User: The target is a CHAP domain-containing protein from Streptococcus, possibly just one domain of it, and the binder is an antibody Fv.

Target: MPRLSLLGQGNGGDWAASARRAGFRVGSTPQVGAIACWTDGGYGHVGVVTHVDSHKRIQIQESNYAGQRYIANFRGWFDPTIAQGTVSYIYPN

Starting antibody: VH: EVQLLESGPGLVKPSQTLSLTCTVSGGSISSDDYHWSWIRQHPGKGLEWIGYIFYNGITVYNPSLKSRVAMSVDTSKNQFSLTLSSVTAADTAVYYCARLDNSYYYFDIWGQGTLVTVSS VL: DIQMTQSPSSLSASVGDRVTIACRASQSIGSVLNWYQQKPGKAPKLLIYAAKYLESGVPSRFSGSGSGTDFTLTISSVRPEDFATYFCQQAFTPPYTFGQGTKVDIK

Structure prediction before any mutation:
């Protein structure tokens, strides 16, 4: 059963809510190793947090940024709260 | 004070490759806070973003130009460069290099611009 | 691609007038909208970032407002040096796109 694909379907809030229902801890504070999730629109976006300076300054590794099909640090330091809609973090267990 | 300056030929023949270099002075191109960008302005028209390069070599291009554009960075010379292949008269424009801030994606420092004319 | 539409295309104003320039995005961009001033023969200059914050050194007579799709640049009392063309630019997602420009002429 493609549960992760079901998590990515529908409204932008579904990623974080679906992860919580699956037993992952979810929060609003960035943490190295967490998965950042942006949840607005019909398609969500995710990245792995690699560096944290503050709630408004992180670095991530991601794919599908600007149509790019590979994983990289495309953004350097950026503010995750203003560019991508509402951000939540899925913490490693 | 950080300054950017474009250099390269002002006249290019159709079907050839346009090549430009931007020299950064007064600051380092190697920064996690900035991307280095090219933007062009056609005669009497608005501005068109061409793409950016991060100092680690990662590039993001405007899809409208992606098949013809390449950008590179030389951190030892504090420079980044643009090539645009198979040019036509439609590529005649003033070409700017600019520093792109990663937080709000604004262009806060611009070169003076260089006119590139594509003509036989 | 996000289309940015400015209005008006041009306007004339007298020194001391209030000038308002509109910018509309074809889809929501939150507040990720920047404004530039360009004088003839010169590169654009950043005025306002994130819809409302003035860049260092920009006079306080310039202000910006808006969110979502509708944004406004205002010059509260136009001065002779404000004769220029003004561009908005969305920075929400690549490709970054600019409005067509608004030329402000001083009467």
């Amino acid at each position: 059963m493609p549960r992760l694909s079901l998590l990515g379907q529908g409204n932008g809030g579904d990623w974080a809510a679906s992860a919580r229902r699956a037993g992952f801890r979810v929060g609003s504070t960035p943490q190295v190793g967490a998965i950042a999730c942006w949840t607005d629109g019909g398609y969500g976006h995710v990245g792995v947090v690699t560096h944290v300076d503050s709630h408004k300054r992180i670095q991530i590794q991601e794919s599908n940024y600007a149509g790019q099909r590979y994983i990289a640090n495309f953004r350097g330091w950026f503010d995750p709260t203003i560019a991508q809609g509402t951000v939540s973090y899925i913490y490693p267990n | 004070e950080v300054q950017l300056l474009e250099s390269g030929p002002g006249l290019v023949k159709p079907s050839q490759t346009l090549s430009l270099t931007c020299t950064v002075s007064g600051g380092s191109i190697s920064s996690d806070d900035y991307h280095w960008s090219w933007i062009r302005q056609h005669p009497g028209k608005g501005l068109e973003w061409i793409g950016y390069i991060f100092y680690n070599g990662i590039t993001v291009y405007n899809p409208s130009l992606k098949s013809r554009v390449a950008m590179s960075v030389d951190t030892s010379k504090n420079q980044f460069s643009l090539t645009l292949s198979s040019v036509t008269a439609a590529d005649t424009a003033v070409y700017y290099c600019a520093r792109l801030d990663n937080s709000y994606y604004y262009f806060d420092i611009w070169g003076q611009g260089t006119l590139v004319t594509v003509s036989s | 691609d996000i289309q940015m539409t400015q209005s008006p295309s041009s306007l004339s104003a007298s020194v001391g007038d209030r000038v308002t320039i509109a910018c509309r995005a074809s889809q929501s961009i939150g507040s990720v909208l920047n404004w530039y001033q360009q004088k003839p023969g010169k590169a654009p200059k950043l005025l306002i970032y994130a819809a409302k914050y003035l860049e260092s050194g920009v006079p306080s007579r310039f202000s910006g407002s808006g969110s979502g799709t509708d944004f406004t640049l205002t010059i509260s009392s136009v001065r002779p040096e404000d004769f220029a063309t003004y561009f908005c630019q969305q920075a929400f997602t690549p490709p970054y796109t600019f409005g067509q420009g608004t030329k402000v002429d001083i009467k």

Where does the antibody sit?

Model: Mainly on loops running from Tyr65 to Gln84, and on the strand residues Arg57 and Gln59. All structures and binding changes here come from computation, not measurement. H: and L: mark the antibody's heavy and light chains, each numbered sequentially, and residues without a prefix are the target's. Each design is compared with the best design so far.

User: What does H:N102W do?

Model: H:Asn102, in CDR-H3, hydrogen-bonds to the backbone of Arg75. With tryptophan, computed binding goes down sharply. No reliable pose emerges, but the large ring probably cannot fit so close to the target's backbone.

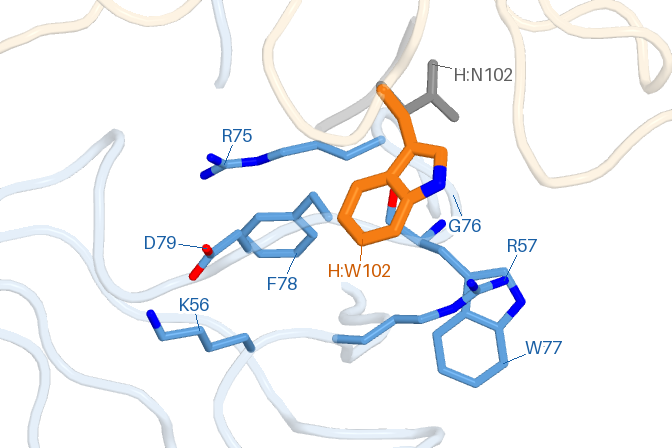
H:N102W overlaid on the earlier pose near Arg75 and Trp77, with the old side chain gray, the new one orange and target residues blue. Here and below, any dashes link polar atoms that lie close in one sampled model; the description keeps to bonds found in a majority of the models.

User: And H:D33Y/H:I58W?

Model: H:Asp33 in CDR-H1 forms a salt bridge with Arg57, while H:Ile58 in CDR-H2 rests against Tyr70, Ala72 and Phe74. The pair is predicted to destabilize the complex greatly. Its placement is uncertain, and either the lost charge pairing or the added bulk could be responsible.

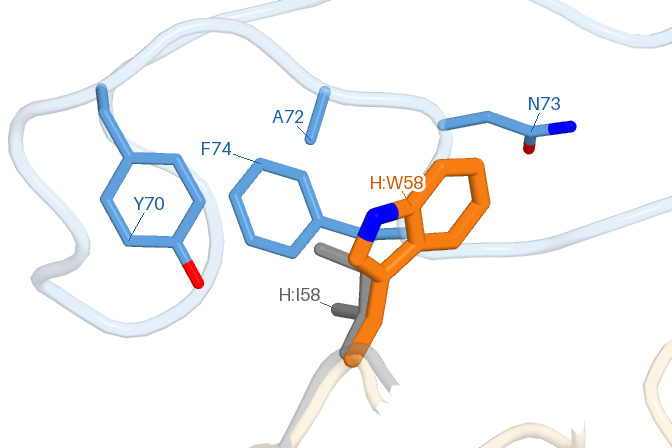
H:I58W overlaid on the earlier pose beside Tyr70, Ala72 and Phe74.

User: How about H:N102D/L:V32L?

Model: H:Asn102 bonds to the Arg75 backbone, and L:Val32 in CDR-L1 touches Ile82. This design scores far below the start, with no dependable pose. Aspartate lacks asparagine's hydrogen-bond donor, which may matter, though the longer leucine could also contribute.

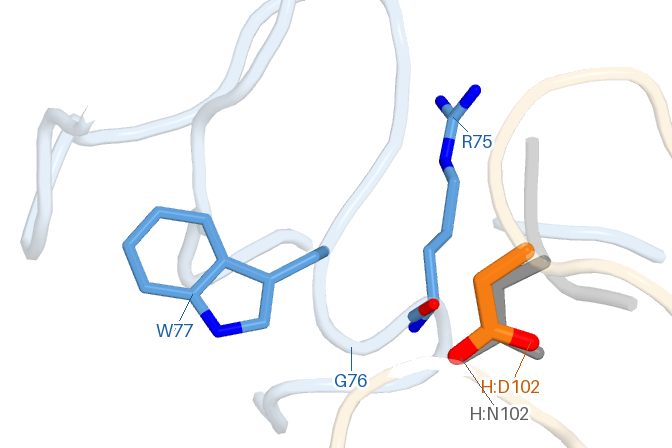
H:N102D with Arg75, Gly76 and Trp77.

User: What happens with H:F54E/H:S103K?

Model: H:Phe54 in CDR-H2 lies against Gly76, and H:Ser103 in CDR-H3 grazes Ile82. Computed binding goes down steeply. The binding mode is unresolved, though either new charge might be costly to bury.

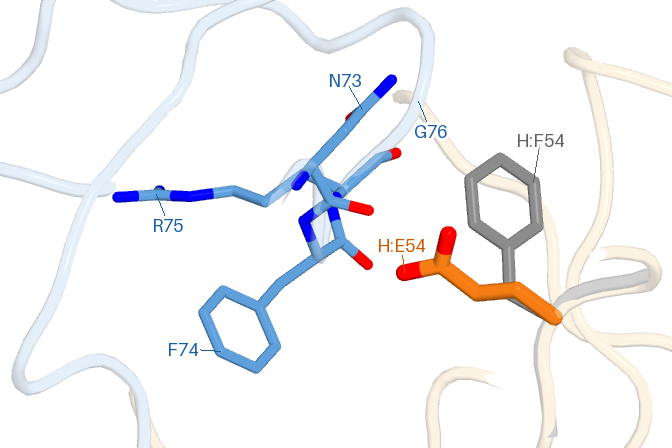
H:F54E overlaid on the earlier pose near Phe74 and Gly76.

User: And H:F54N/H:N102T?

Model: These replace the ring on Gly76 and the amide bonded to Arg75. Computed binding stays about level. H:Asn54 only brushes Asn73, while H:Thr102 leans on Arg75 and bonds to the Trp77 backbone, and the backbone of H:Thr59 gains a bond to Gln68. The new bonds may offset the lost contacts. The starting design is kept.

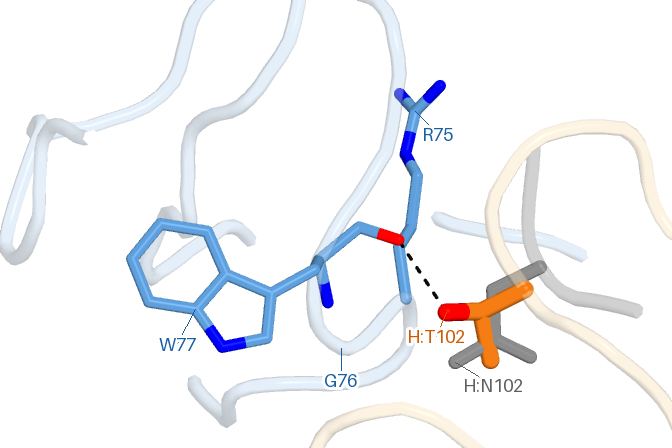
H:N102T beside Arg75, Gly76 and Trp77.

User: What about H:F54V/H:Y104Q?

Model: H:Phe54 covers Gly76, and H:Tyr104 in CDR-H3 sits against Ile82. The design scores below the start and has no clear pose. Losing two rings plausibly costs packing, but their effects cannot be separated.

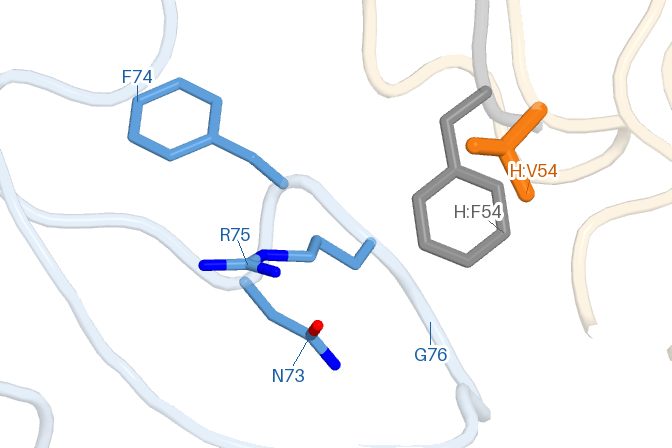
H:F54V near Asn73, Phe74 and Gly76.

User: What does L:F92Y change?

Model: L:Phe92 in CDR-L3 contacts Ala83. Tyrosine leaves predicted binding essentially unchanged. Its ring meets Gln84 instead, apparently trading one contact for a comparable one, and the swap is not carried forward.

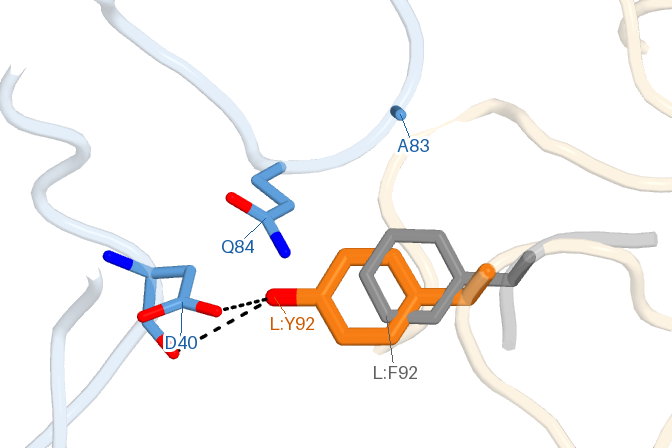
L:F92Y with Asp40, Ala83 and Gln84.

User: And H:Y105D?

Model: H:Tyr105 in CDR-H3 makes only glancing contact with Tyr65, Arg75 and Phe78. Aspartate is predicted to destabilize the complex severely. No firm pose results, and such light contacts hardly explain the loss. A charge may be poorly tolerated here.

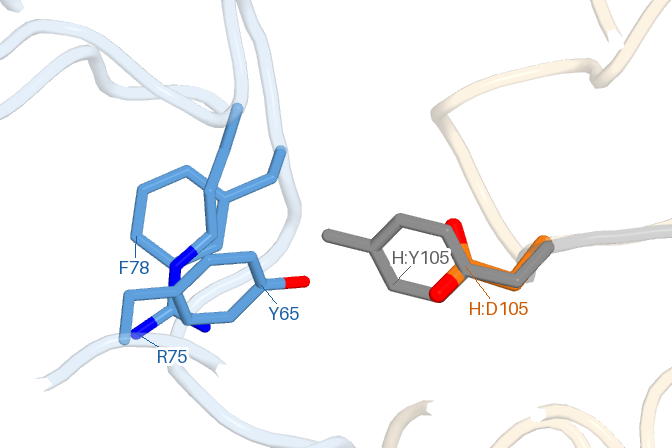
H:Y105D overlaid on the earlier pose near Tyr65, Arg75 and Phe78.

User: How does H:F54L/L:P94K fare?

Model: H:Phe54 lies on Gly76, and L:Pro94 in CDR-L3 nestles against Tyr65 and Ala66. Computed binding goes far down, leaving the pose in doubt. Lysine might disturb a loop shaped by proline, though leucine could share the blame.

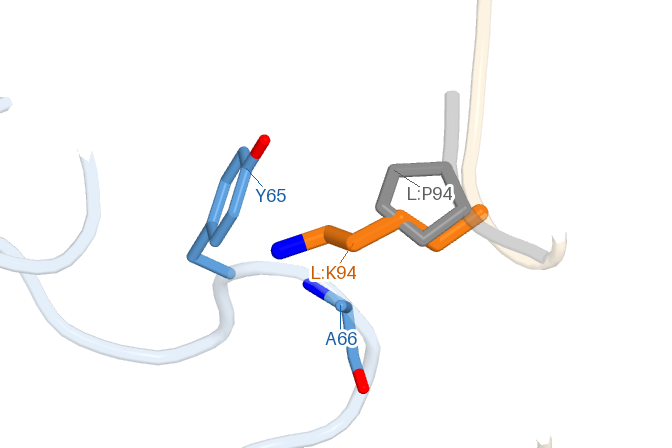
L:P94K overlaid on the earlier pose beside Tyr65 and Ala66.

User: What about H:D32T/H:Y105F?

Model: H:Asp32 in CDR-H1 hydrogen-bonds to Gln59, rests on Trp77 and pairs with it backbone to backbone. H:Tyr105 skims Tyr65, Arg75 and Phe78. In the prediction, the pair scores below the start. Without a trustworthy pose, a lost Gln59 bond is only one possible cause.

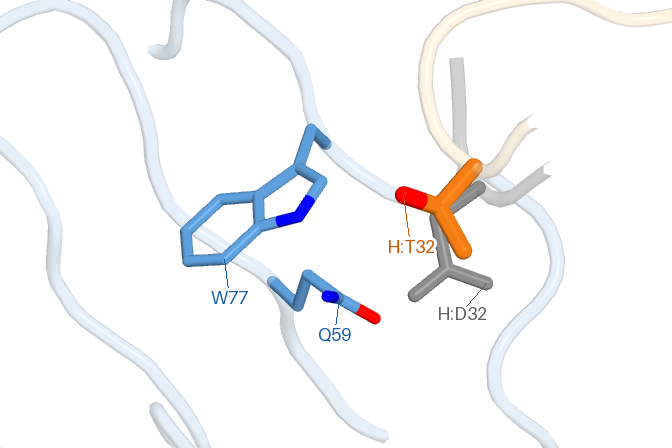
H:D32T beside Gln59 and Trp77.

User: And H:N102R?

Model: This again replaces the amide bonded to the Arg75 backbone. A large drop in computed binding follows, with no settled pose. Arginine is long and would bring positive charge near Arg75. Of the replacements here, only small, neutral threonine appears tolerated, and that was alongside another swap.

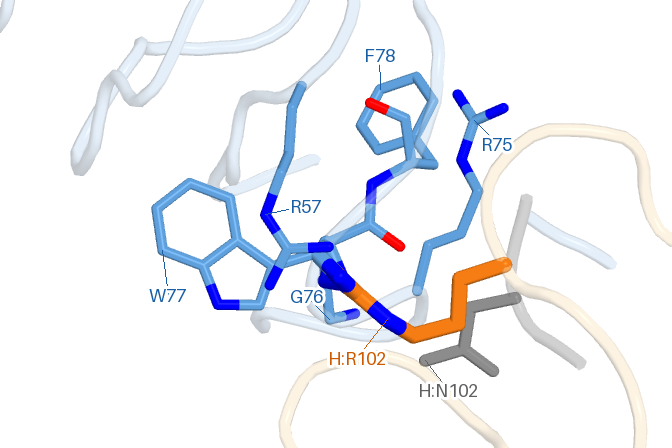
H:N102R near Arg57, Arg75 and Trp77.

User: What comes of H:I58R/L:V32F?

Model: H:Ile58 contacts Tyr70, Ala72 and Phe74, and L:Val32 contacts Ile82. The swaps are predicted to destabilize the complex. The geometry is unclear, but both put larger side chains against nonpolar patches and may crowd them.

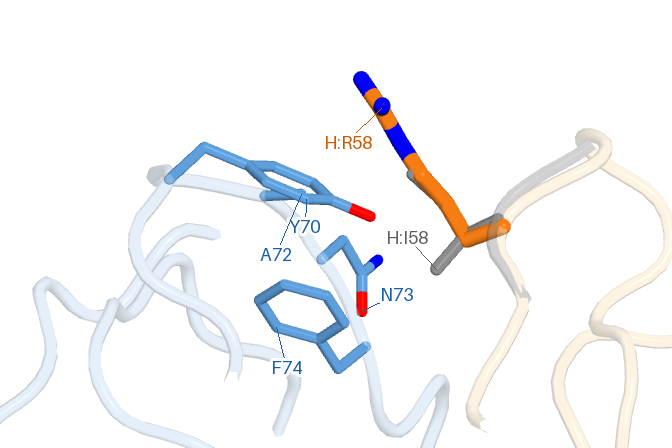
H:I58R with Tyr70, Ala72 and Phe74.

User: How about H:V60I/L:F92Y?

Model: H:Val60 in CDR-H2 just reaches Ala66, Gln68 and Phe74, while L:Phe92 touches Ala83. Computed binding goes up, making this the best design so far. H:Ile60 packs against all three neighbors and L:Tyr92 against Ala83 and Gln84, although H:Tyr52 loses its bond to the Phe74 backbone. Since L:F92Y alone was neutral, isoleucine's extra carbon probably helps by filling a gap. Both swaps are carried forward.

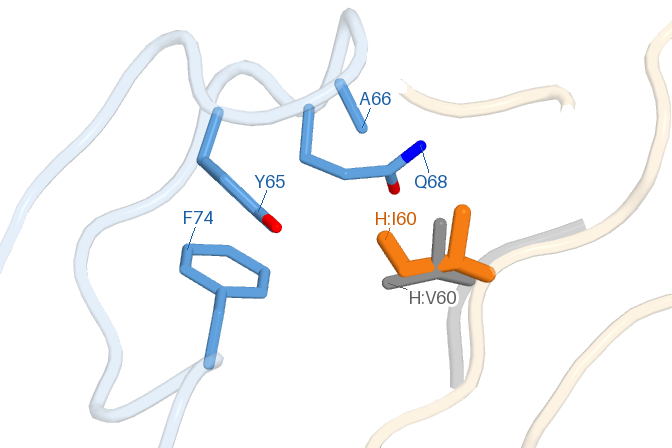
H:V60I among Tyr65, Ala66, Gln68 and Phe74.

User: What does H:I60T do from there?

Model: H:Ile60 fills the space by Ala66, Gln68 and Phe74. Threonine scores far below the best design so far and yields no convincing pose. It is shorter and more polar, so the loss suggests that this spot needs nonpolar bulk.

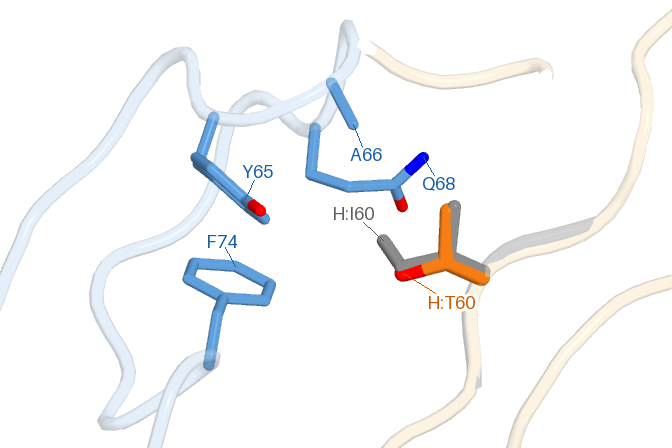
H:I60T overlaid on the earlier pose near Ala66, Gln68 and Phe74.

User: And H:Y105Q?

Model: At this point H:Tyr105 only grazes Arg75 and Phe78. Glutamine is predicted to stabilize the complex greatly, and this becomes the best design so far. H:Gln105 makes no lasting target contact. However, H:Tyr104 gains a hydrogen bond to Asp79, H:Asp32 packs against Gln59, and H:Ile60 trades Phe74 for Tyr65. The benefit seems indirect: a slimmer, neutral side chain may let the loop settle without aspartate's charge.

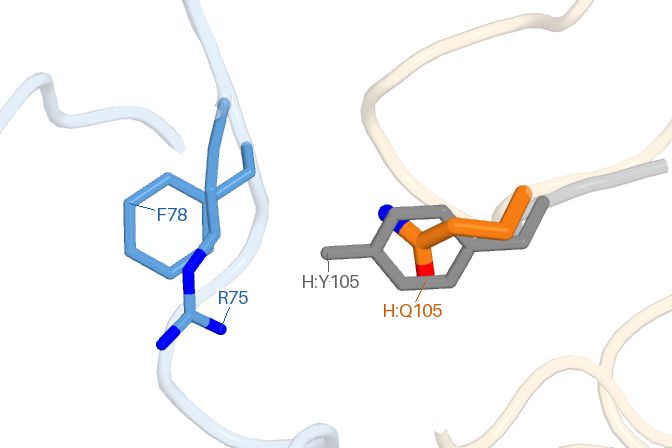
H:Y105Q near Arg75 and Phe78.

User: What about H:D33N/L:Y92R?

Model: H:Asp33 has its salt bridge with Arg57, and L:Tyr92 lies against Gln84. The pair scores above the best design so far and takes its place. H:Asn33 holds Arg57 by a hydrogen bond, while L:Arg92 keeps the Gln84 contact and forms a salt bridge with Asp40. H:Asp32 also gains a bond to Trp77, and H:Asn56 one to the Asn73 backbone. The new charge pair may help, but neither swap is tested alone.

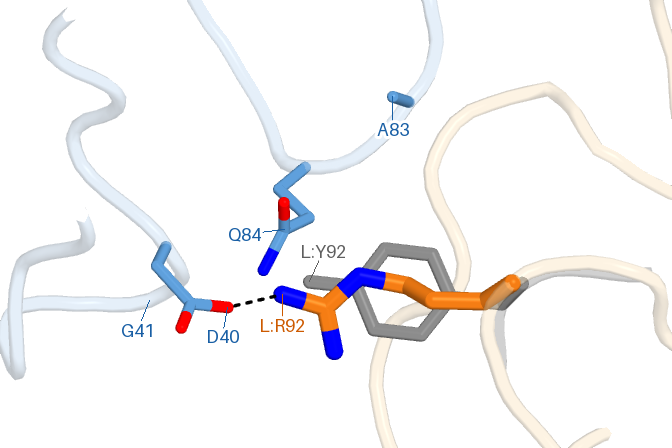
L:Y92R with Asp40, Ala83 and Gln84.

User: How does H:D32S/H:I58F compare?

Model: H:Asp32 now bonds to Gln59 and Trp77, besides its packing and backbone pairing with Trp77. H:Ile58 touches Phe74. Computed binding goes down heavily. H:Ser32 retains only the backbone pairing, while H:Phe58 reaches Tyr65, Gln68 and Phe74. H:Ile60 loses Gln68, and Asp79 loses its backbone bond with H:Ser103 and its packing with H:Tyr104. Serine may be too short, or the ring may displace its neighbors.

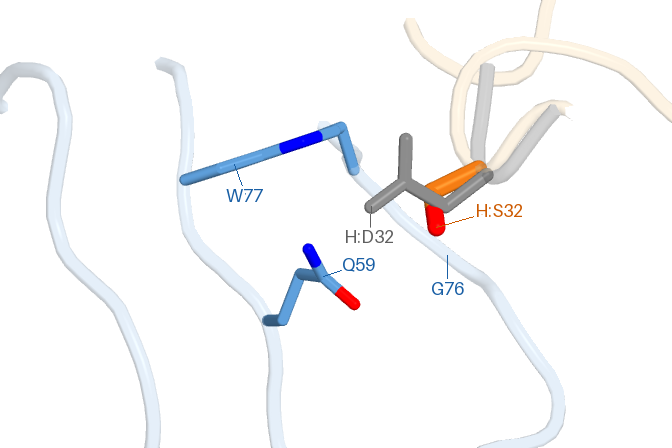
H:D32S beside Gln59, Gly76 and Trp77.

User: And H:S103D?

Model: H:Ser103 pairs backbone to backbone with Asp79. The swap is predicted to destabilize the complex by a wide margin. H:Asp103 forms a salt bridge with Arg57, but three hydrogen bonds disappear: H:Asp32 to Trp77, H:Asn56 to Asn73 and H:Tyr104 to Asp79. Reaching for Arg57, or repulsion from Asp79, may pull the loop out of place.

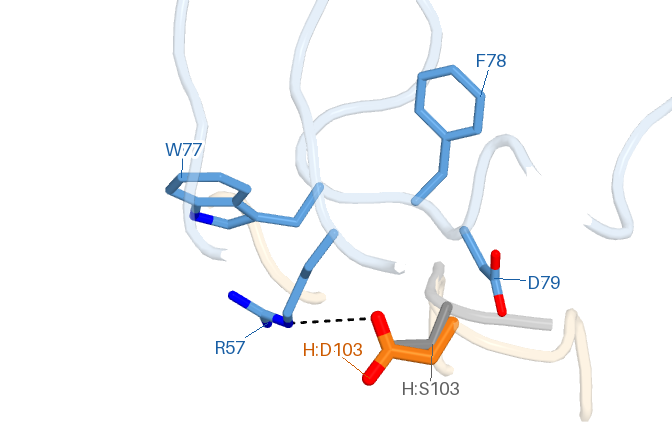
H:S103D with Arg57, Trp77 and Asp79.

User: Which design is best overall?

Model: The one carrying H:D33N/H:V60I/H:Y105Q/L:F92R. Its computed binding is far above the start's, and its interface is predicted with confidence.

Final antibody: VH: EVQLLESGPGLVKPSQTLSLTCTVSGGSISSDNYHWSWIRQHPGKGLEWIGYIFYNGITIYNPSLKSRVAMSVDTSKNQFSLTLSSVTAADTAVYYCARLDNSYQYFDIWGQGTLVTVSS VL: DIQMTQSPSSLSASVGDRVTIACRASQSIGSVLNWYQQKPGKAPKLLIYAAKYLESGVPSRFSGSGSGTDFTLTISSVRPEDFATYFCQQARTPPYTFGQGTKVDIK

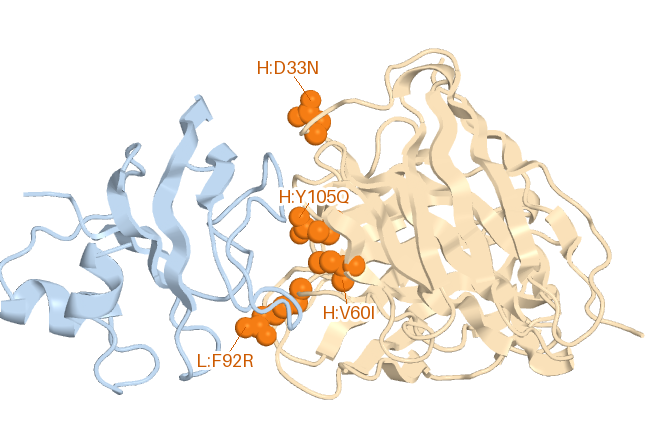
The whole final complex, with the target pale blue, the antibody pale orange and the side chains that differ from the start as orange spheres.

User: So what does this target want from a binder?

Model: The predictions favor hydrogen bonds along the loop from Asn73 to Asp79, largely to its backbone. H:Asn56 meets Asn73, H:His35 meets Phe74, H:Asn102 meets Arg75, and H:Ser103 and H:Tyr104 meet Asp79. H:Asp32 ties Trp77 to Gln59, and neutral H:Asn33 suffices for Arg57. Small, uncharged polar side chains appear to suit H:102 and H:103.

Around these bonds, the favored design places fitted nonpolar groups: H:Phe54 over Asn73 to Gly76, H:Ile58 on Phe74, H:Ile60 and L:Pro94 by Tyr65 and Ala66, and L:Val32 and H:Tyr104 on Ile82. It also has arginine at L:92, within reach of Asp40, and glutamine at H:105, which seems to help indirectly.

The predictions argue against tryptophan or arginine at H:102, aspartate at H:103 or H:105, and threonine at H:60. Enlarging H:58 or L:32 and replacing H:Asp32 also look risky, though that evidence comes only from paired swaps. A new salt bridge appears not to pay when it costs the surrounding hydrogen bonds.